Mutating a nanobody against a Nocardioides hemerythrin-like domain-containing protein

Target sequence: MERSTERDLLEELRRHRAELRESMGALEDALAAPAAADRSRWAQRVQAALSEVSGDFRAHIDITEGPRGLYGDVLRTSPRLSGAVDGLTREHALIGDQTDQLLTRLAAPDLNSDVDAVRREGTALLGRLVRHRQRGSDLVFEAYEFDIGGET

Starting nanobody, numbered sequentially rather than by an antibody scheme: QVQLVESGGSLVQPGGSLRLSCAASGRTLSIYDVGWFRQAPGKEREFVAAISWTGSVTNYADSAKGRFTLSRDNTKNTVYLQMNSLKPDDTAVYYCAAGRNLNLLSSPDSYDYWGQGTQVTVSS

Predicted starting complex, target first:
């Protein structure tokens, strides 16, 4: 894999990380917003924000795990990092499952979501995403001595 | 861009079984929800079943529940629809579809890419 291909992957990763950071912020804001006046409207806004997080996270998985993606390049050049790549890949599945289950609950037409339970689960999901992004930044630095940024 | 090809449609007797395949090329299906729809002559396309991109959420039309089962095989970039206890009313062209829009899995609007379809005929 050539240097220009590596640079293209890292630039694409930086862009997707910025998009995910923004959608995570929007989800945090939606979860924190007052729900008492209209719980249905609150749930719709949380669902919309969580959908954006899910879409951005799916794009992240594509650029990392996909064909010709970042993780393949990391393993080709730095095989010692296989444990870290495996860990991040397992986190993709766990975060994906949690996102799907929460979206399904919010989309159910006959179920009322407990606002406190949704806030707790959404906040836990955001915490997992923050930690996942940090571990991803650490992997990129270990593999390429490159600060991908965007953790905050 | 995802290209989808359905296969496995054939003529079977009532009570028989078929397994339909939806194979993808161009991009991995692992980031897409996949749905199956069907259309009989003179009828509107109807939802059959869908599986989320993680595989943790499935949705089945009432006509499919208990008889049809979805599964994913990411190593083959393929989704399967196992159809058991087939009835004449199941006769249709079956389409697979892939999307990332996180709308209702039963809605055609959730899917951006569609296959060409495979014919299933249930007749004695």
């Amino acid at each position: 894999m050539e240097r220009s291909t590596e640079r293209d992957l890292l630039e694409e990763l930086r862009r997707h990380r910025a998009e995910l950071r923004e959608s995570m912020g929007a989800l945090e804001d939606a979860l924190a917003a007052p729900a008492a006046a209209d719980r249905s409207r609150w749930a719709q806004r949380v669902q919309a924000a969580l959908s954006e997080v899910s879409g951005d996270f799916r794009a992240h998985i594509d650029i990392t795990e996909g064909p010709r993606g970042l993780y393949g390049d990391v393993l080709r050049t730095s095989p010692r990092l296989s444990g870290a790549v495996d860990g991040l890949t397992r986190e993709h599945a766990l975060i994906g499952d949690q996102t799907d289950q929460l979206l399904t609950r919010l989309a159910a037409p006959d179920l009322n979501s407990d606002v406190d339970a949704v806030r707790r689960e959404g906040t836990a999901l955001l915490g997992r995403l923050v930690r996942h992004r940090q571990r991803g930044s650490d992997l990129v630095f270990e593999a390429y001595e490159f600060d991908i940024g965007g953790e905050t | 861009q995802v290209q989808l090809v359905e296969s496995g449609g054939s003529l079977v007797q009532p009570g028989g079984s078929l397994r339909l395949s939806c194979a993808a090329s161009g991009r991995t299906l692992s980031i897409y929800d996949v749905g199956w729809f069907r259309q009989a002559p003179g009828k509107e396309r109807e939802f059959v079943a869908a599986i989320s991109w993680t595989g943790s959420v499935t949705n089945y039309a009432d006509s499919a529940k208990g008889r049809f089962t979805l599964s994913r095989d990411n190593t083959k970039n393929t989704v399967y629809l196992q159809m058991n206890s087939l009835k004449p009313d199941d006769t249709a062209v079956y389409y697979c579809a892939a999307g990332r829009n996180l709308n209702l899995l039963s809605s055609p609007d959730s899917y951006d890419y569609w296959g060409q379809g495979t014919q299933v005929t249930v007749s004695s």

All structures and effects on binding here are computed predictions, not measurements.

1. Problem: Before Ile31 to Arg goes on the order sheet, does it hurt binding? Solution: Yes, predicted binding suffers badly, and the starting design remains the baseline. Ile31, in the binder's CDR1 loop, rests against target Ile61 and Asp62 and makes a backbone hydrogen bond to target Arg58. The mutant has no reliable placement on the target. Although arginine could in principle pair with Asp62, this spot seems to suit a compact hydrophobic side chain.

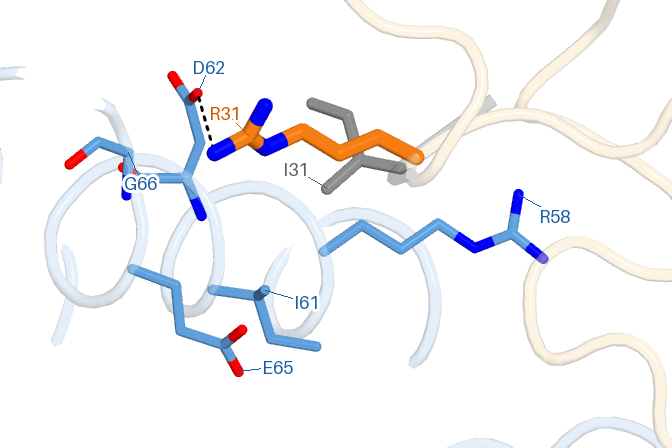
Ile31 to Arg, with the old side chain gray, the new one orange, and target residues including Arg58, Ile61 and Asp62 blue. Throughout, dashed lines are the polar contacts of just the one model drawn; a bond that most other predictions lack is treated as absent in the text.

2. Problem: With Arg27 to Phe, Trp53 to Met, Ser56 to Arg and Arg100 to Lys, is the binder stronger or weaker? Solution: Much weaker in the prediction, so the baseline stays. The mutations remove Arg27's salt bridge to target Asp62, and the Trp53 ring in CDR2 that lies against target Arg58, Ile61 and Gly96. Binder Ser56 and Arg100 only graze the target. No convincing complex forms, and the blame cannot be divided.

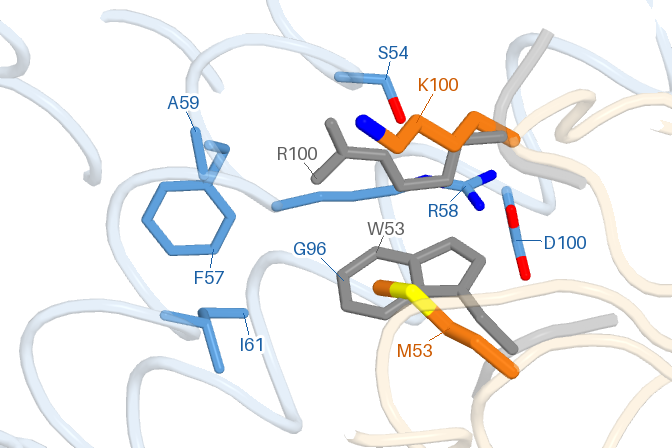
Trp53 to Met and Arg100 to Lys, laid onto the earlier pose, near target Arg58, Ile61 and Asp100.

3. Problem: Given Leu102 to Trp, does the binder hold the target more firmly? Solution: Yes, it is predicted to, and this mutant becomes the baseline. Leu102, in CDR3, touches target Ser51, Ser54 and Arg58, whereas tryptophan settles against target Leu103. The larger ring probably gains by reaching a hydrophobic partner in place of polar ones.

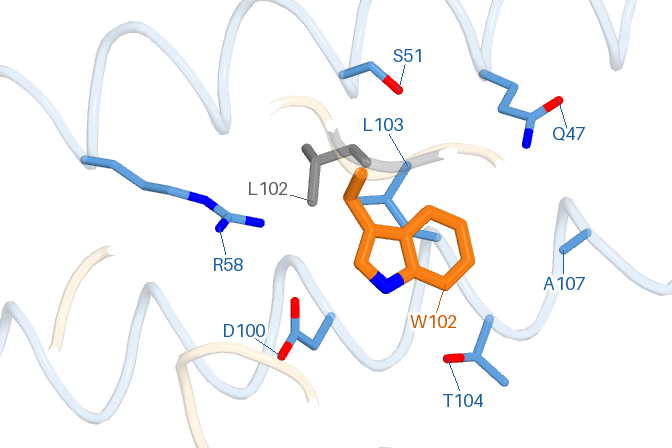
Leu102 to Trp, near target Ser51, Arg58 and Leu103.

4. Problem: Is the Trp102 to Asp mutant worth pursuing for binding? Solution: No, it is expected to bind worse, and Trp102 stays. Aspartate still touches target Leu103 and adds a hydrogen bond to target Ser54 and a salt bridge to target Arg58. However, it also sits near the negative charge of target Asp100. That repulsion and the lost aromatic surface plausibly outweigh the new polar contacts.

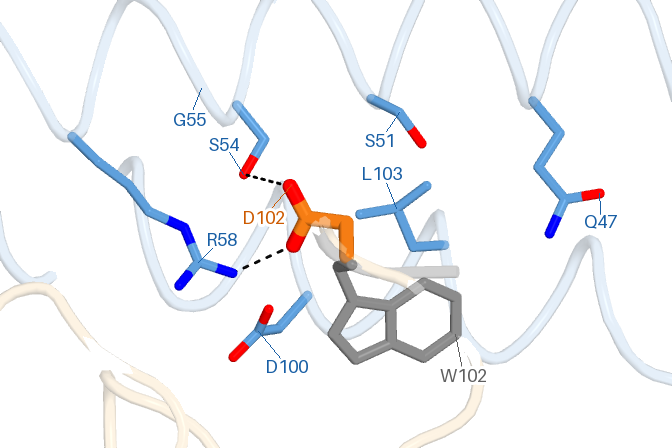
Trp102 to Asp, near target Ser54, Arg58, Asp100 and Leu103.

5. Problem: How does binding shift, if at all, with Tyr32 to Lys? Solution: Predicted binding shifts sharply downward, and the mutation is dropped. Tyr32, in CDR1, only brushes target Arg58, yet the mutant finds no dependable binding position. So light a contact does not explain the loss. Lysine may be repelled by Arg58, or tyrosine may support the loop's shape.

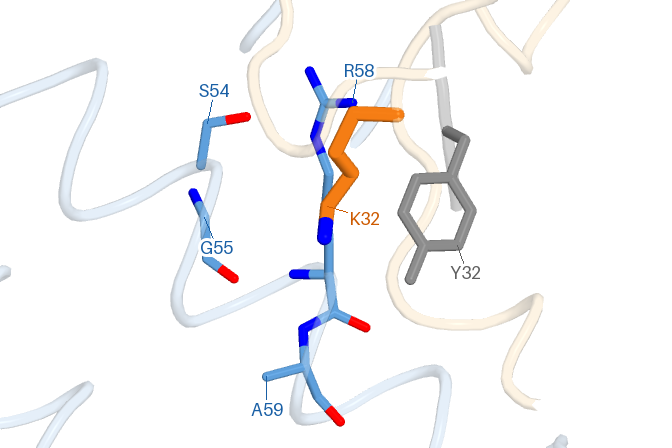
Tyr32 to Lys, laid onto the earlier pose, near target Gly55, Arg58 and Ala59.

6. Problem: Do Ile31 to Arg, Arg100 to Ile, Trp102 to Leu and Tyr111 to Ala together favor or disfavor binding? Solution: They strongly disfavor it in the prediction, and none is kept. The mutant cannot be placed with confidence. It repeats the damaging Arg31 and removes the tryptophan that reaches target Leu103, both likely contributors. Binder Arg100 has only marginal contacts and Tyr111 no steady ones, and their share is unknown.

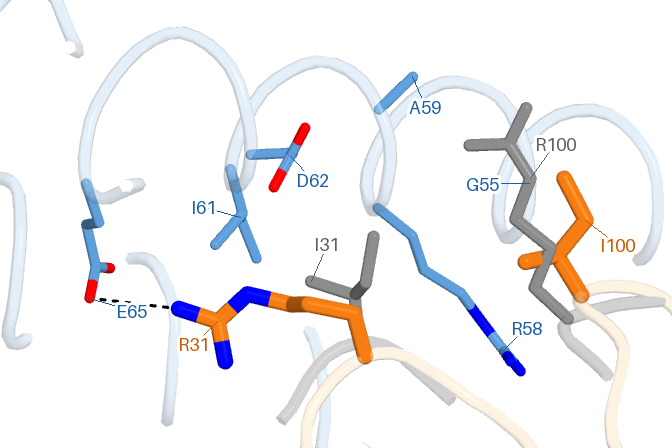
Ile31 to Arg and Arg100 to Ile, near target Arg58, Ile61 and Asp62.

7. Problem: Before Arg100 to Leu is ordered, does it harm binding? Solution: No, it is predicted to be essentially neutral, and the baseline is unchanged. Arg100, in CDR3, skims target Gly55, Arg58 and Ala59. Leucine lies against Arg58 and makes a backbone hydrogen bond to it, but these closer contacts bring no clear benefit on their own.

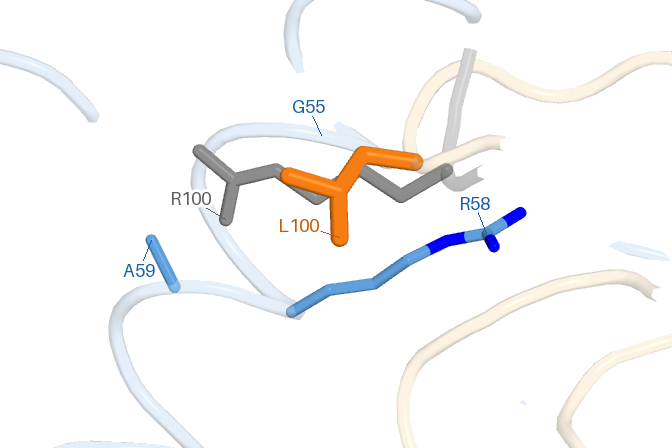
Arg100 to Leu, near target Gly55, Arg58 and Ala59.

8. Problem: Would you call the binder stronger or weaker after Ser52 to His, Trp53 to Leu, Thr54 to Arg and Val57 to Arg? Solution: Far weaker, as modelled, so the baseline stands. Binder Ser52, Trp53 and Thr54 all hydrogen-bond to target Asp100, with Val57 at the fringe. Rewriting CDR2 leaves no credible bound arrangement. Adding positive charge near an aspartate apparently cannot replace well-placed hydrogen bonds, though no mutation is isolated here.

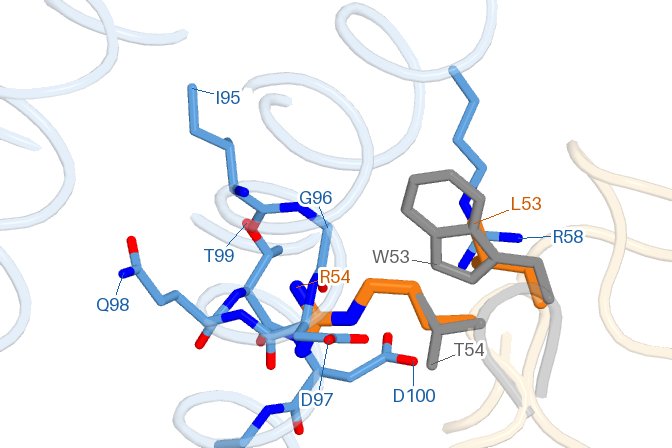
Thr54 to Arg and Trp53 to Leu, laid onto the earlier pose, near target Gly96, Asp97 and Asp100.

9. Problem: With Arg27 to Trp, Ile31 to Gln, Thr54 to Asn and Asn103 to Tyr, is the target held more firmly? Solution: No, the predicted hold is much looser, and the mutant is discarded. Binder Arg27 and Ile31 both engage target Asp62, Thr54 bonds to target Asp100, and Asn103 just reaches target Gln47. The mutant's placement is uncertain, perhaps because the CDR1 and CDR2 footholds are disturbed together.

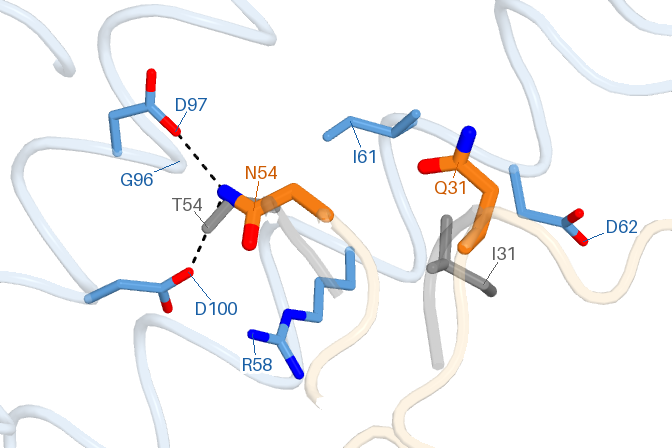
Ile31 to Gln and Thr54 to Asn, near target Ile61, Asp62 and Asp100.

10. Problem: Is a mutant combining Ile31 to Trp, Asp33 to Trp, Trp53 to Asp and Trp102 to Met worth pursuing? Solution: No, its computed binding is far worse, and the baseline stays. The binder docks differently. Trp31 reaches target Gly96 and Asp100, formerly partners of Trp53. Asp53 takes over the salt bridge to target Arg58, while Trp33 has no steady contact. Met102 meets target Glu65 and Tyr71 instead of Leu103. The new contacts seem a poor exchange for the original arrangement.

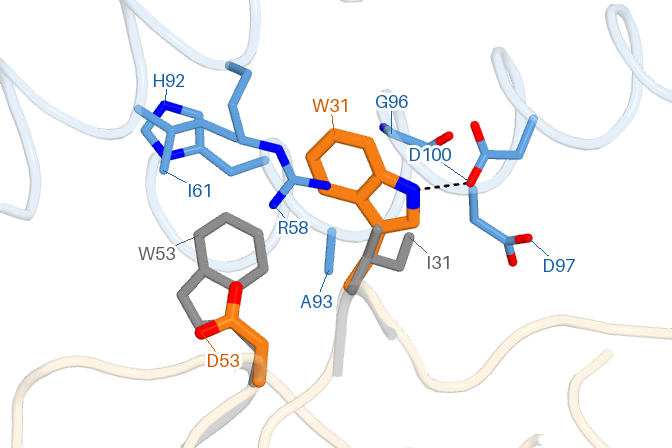
Ile31 to Trp and Trp53 to Asp, with the old binder laid onto the new pose, near target Arg58, Gly96 and Asp100.

11. Problem: Which way, if either, does Thr54 to Lys shift binding? Solution: Predicted binding hardly shifts, so the baseline keeps threonine. Thr54 touches target Gly96 and Asp100 and hydrogen-bonds to the latter. Lysine keeps the packing but trades that bond for a salt bridge to target Asp97. Binder Ser56 gains a hydrogen bond to Asp100 as Trp53 loses its own, and binder Val57 meets target Thr104. Gains and losses appear to cancel.

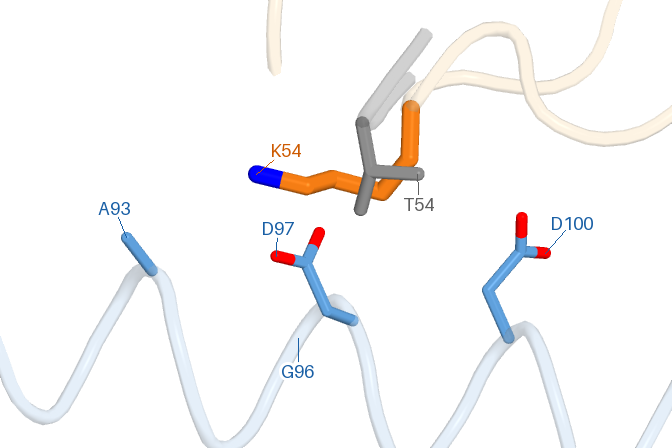
Thr54 to Lys, near target Gly96, Asp97 and Asp100.

12. Problem: Is binding favored or disfavored by Thr54 to Lys, Arg100 to Leu, Asn103 to Ala and Ser110 to Ala? Solution: It is strongly favored in the prediction, and all four mutations enter the baseline. Lys54 forms a salt bridge to target Asp97 and a backbone hydrogen bond to target Asp100, and Leu100 again engages target Arg58. In CDR3, where Asn103 only grazed target Gln47, Ala103 nestles against target Ala48 and makes a backbone hydrogen bond to target Ser51. Binder Ser56 gains hydrogen bonds to target Asp100 and Thr104, though Ile31 loses touch with target Ile61. Position 110 has no steady contact before or after. Lys54 and Leu100 are each neutral alone, so the gain may come from the alanines or from the combination.

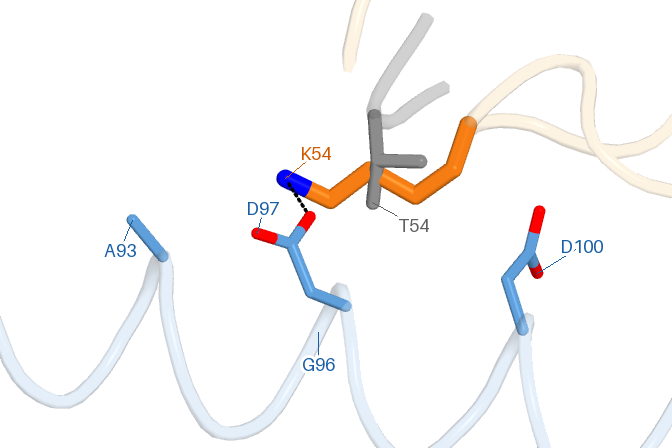
Thr54 to Lys, near target Ala93, Gly96, Asp97 and Asp100.

13. Problem: Before Leu100 to Ile joins an order, does it cost any binding? Solution: Yes, a great deal by prediction, and Leu100 stays. Isoleucine touches target Gly55 and Arg58 but lacks the backbone hydrogen bond to Arg58. Binder Ser52 loses its bond to target Asp100, and Lys54 its packing against target Gly96 and Asp100, although Ile31 and Trp53 gain some packing. Unlike leucine and arginine, isoleucine branches next to the backbone, which may shift CDR3 and unsettle CDR2.

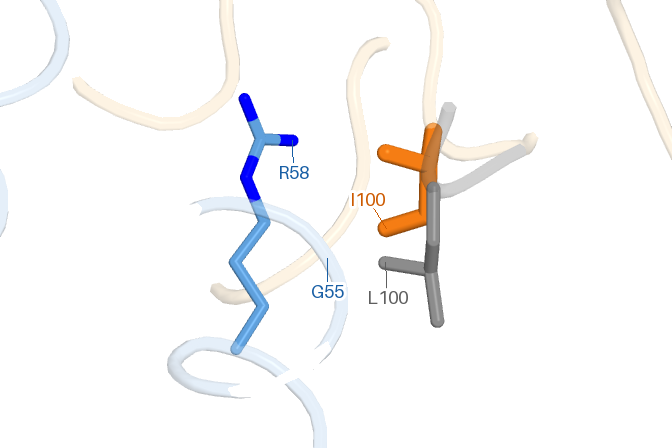
Leu100 to Ile, near target Gly55 and Arg58.

14. Problem: Does Ile31 to Leu make a stronger or weaker binder? Solution: Stronger, as computed, and the mutant becomes the baseline. Leucine keeps the backbone hydrogen bond to target Arg58 and the contact with target Asp62, while its packing moves from Arg58 to target Ile61. Binder Arg27 now touches target Pro67, and Val57 leaves target Thr104. Moving the branch outward probably gives a better hydrophobic fit to Ile61.

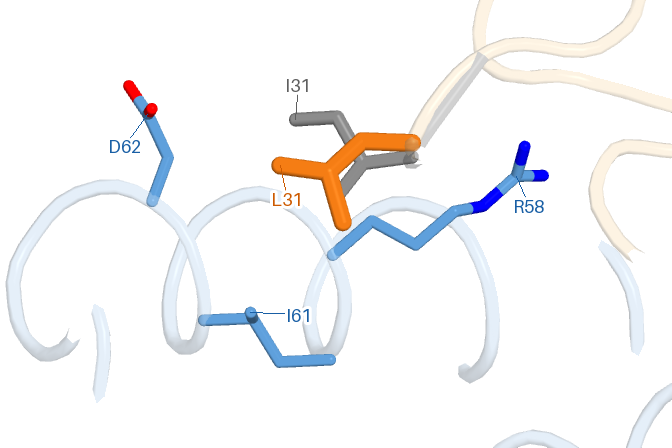
Ile31 to Leu, near target Arg58, Ile61 and Asp62.

15. Problem: Do Trp53 to Asn, Ser56 to Tyr, Leu100 to Tyr and Ala103 to Phe give a firmer grip? Solution: No, the expected grip is far weaker, and none is carried forward. No trustworthy complex emerges. The mutant loses Trp53's broad ring and puts bulky rings where Ser56, Leu100 and Ala103 approach the target closely enough for backbone hydrogen bonds. Lost packing and crowding are both plausible causes.

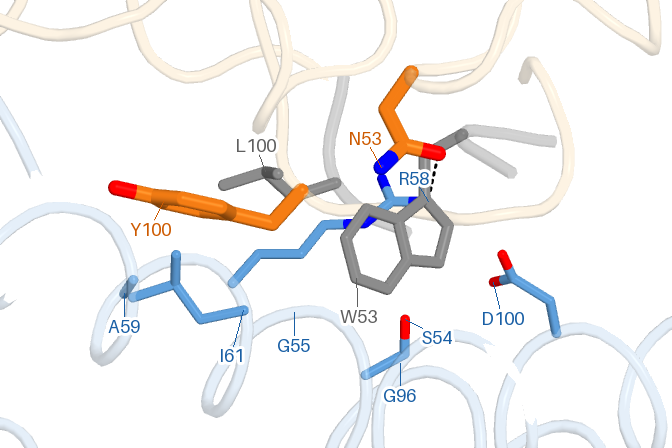
Trp53 to Asn and Leu100 to Tyr, near target Arg58, Ile61 and Asp100.

16. Problem: Does Ala103 to His deserve pursuing for binding? Solution: No, it is predicted to bind far worse, and Ala103 stays. Histidine touches target Ser51 but loses the backbone hydrogen bond to it and the contact with target Ala48. Binder Ser52 and Trp53 lose their bonds to target Asp100, and Arg27 leaves target Pro67. New contacts from Ser56 to target Thr104 and Trp102 to target Ser51 do not compensate. The ring probably nudges the whole binder out of position.

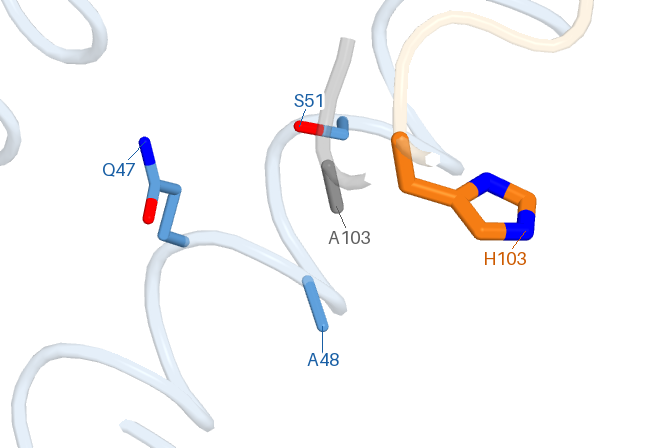
Ala103 to His, near target Gln47, Ala48 and Ser51.

The best design is mutant 14, which carries Ile31 to Leu, Thr54 to Lys, Arg100 to Leu, Leu102 to Trp, Asn103 to Ala and Ser110 to Ala. Its interface is confidently modelled, and its predicted binding is far better than the starting design's.

Final sequence: QVQLVESGGSLVQPGGSLRLSCAASGRTLSLYDVGWFRQAPGKEREFVAAISWKGSVTNYADSAKGRFTLSRDNTKNTVYLQMNSLKPDDTAVYYCAAGLNWALLSSPDAYDYWGQGTQVTVSS

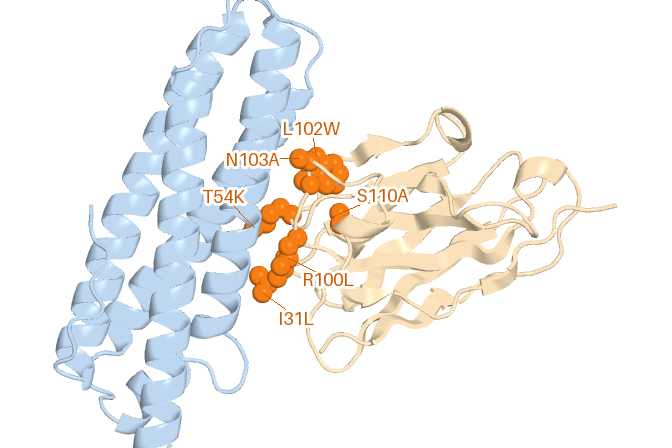
The whole final complex, with the target pale blue, the binder pale orange and side chains that differ from the start as orange spheres.

The predictions favor a binder organized around target Arg58 and Asp100, both on helices. Around Arg58, they favor an acid at binder position 33 for the salt bridge and leucines at 31 and 100 for packing and backbone hydrogen bonds, with binder Arg27 pairing with target Asp62. Around Asp100, they favor small hydrogen-bonding side chains at binder positions 52 and 56 and tryptophan at 53, while Lys54 reaches target Asp97. Support for positions 27, 33, 52, 53 and 56 comes only from contacts and combined mutants, and Lys54 and Leu100 accompany a gain only in combination. In CDR3, the favored pattern is tryptophan at 102 against target Leu103 and a small residue at 103 beside target Ala48 and Ser51, with the unmutated Asn101 hydrogen-bonding to target Glu52.

The predictions disfavor arginine at binder position 31, lysine at 32, isoleucine at 100, aspartate at 102, a ring at 103 and wholesale replacement of CDR2. They also suggest judging each new contact by what happens across the interface, especially to the hydrogen bonds around target Asp100.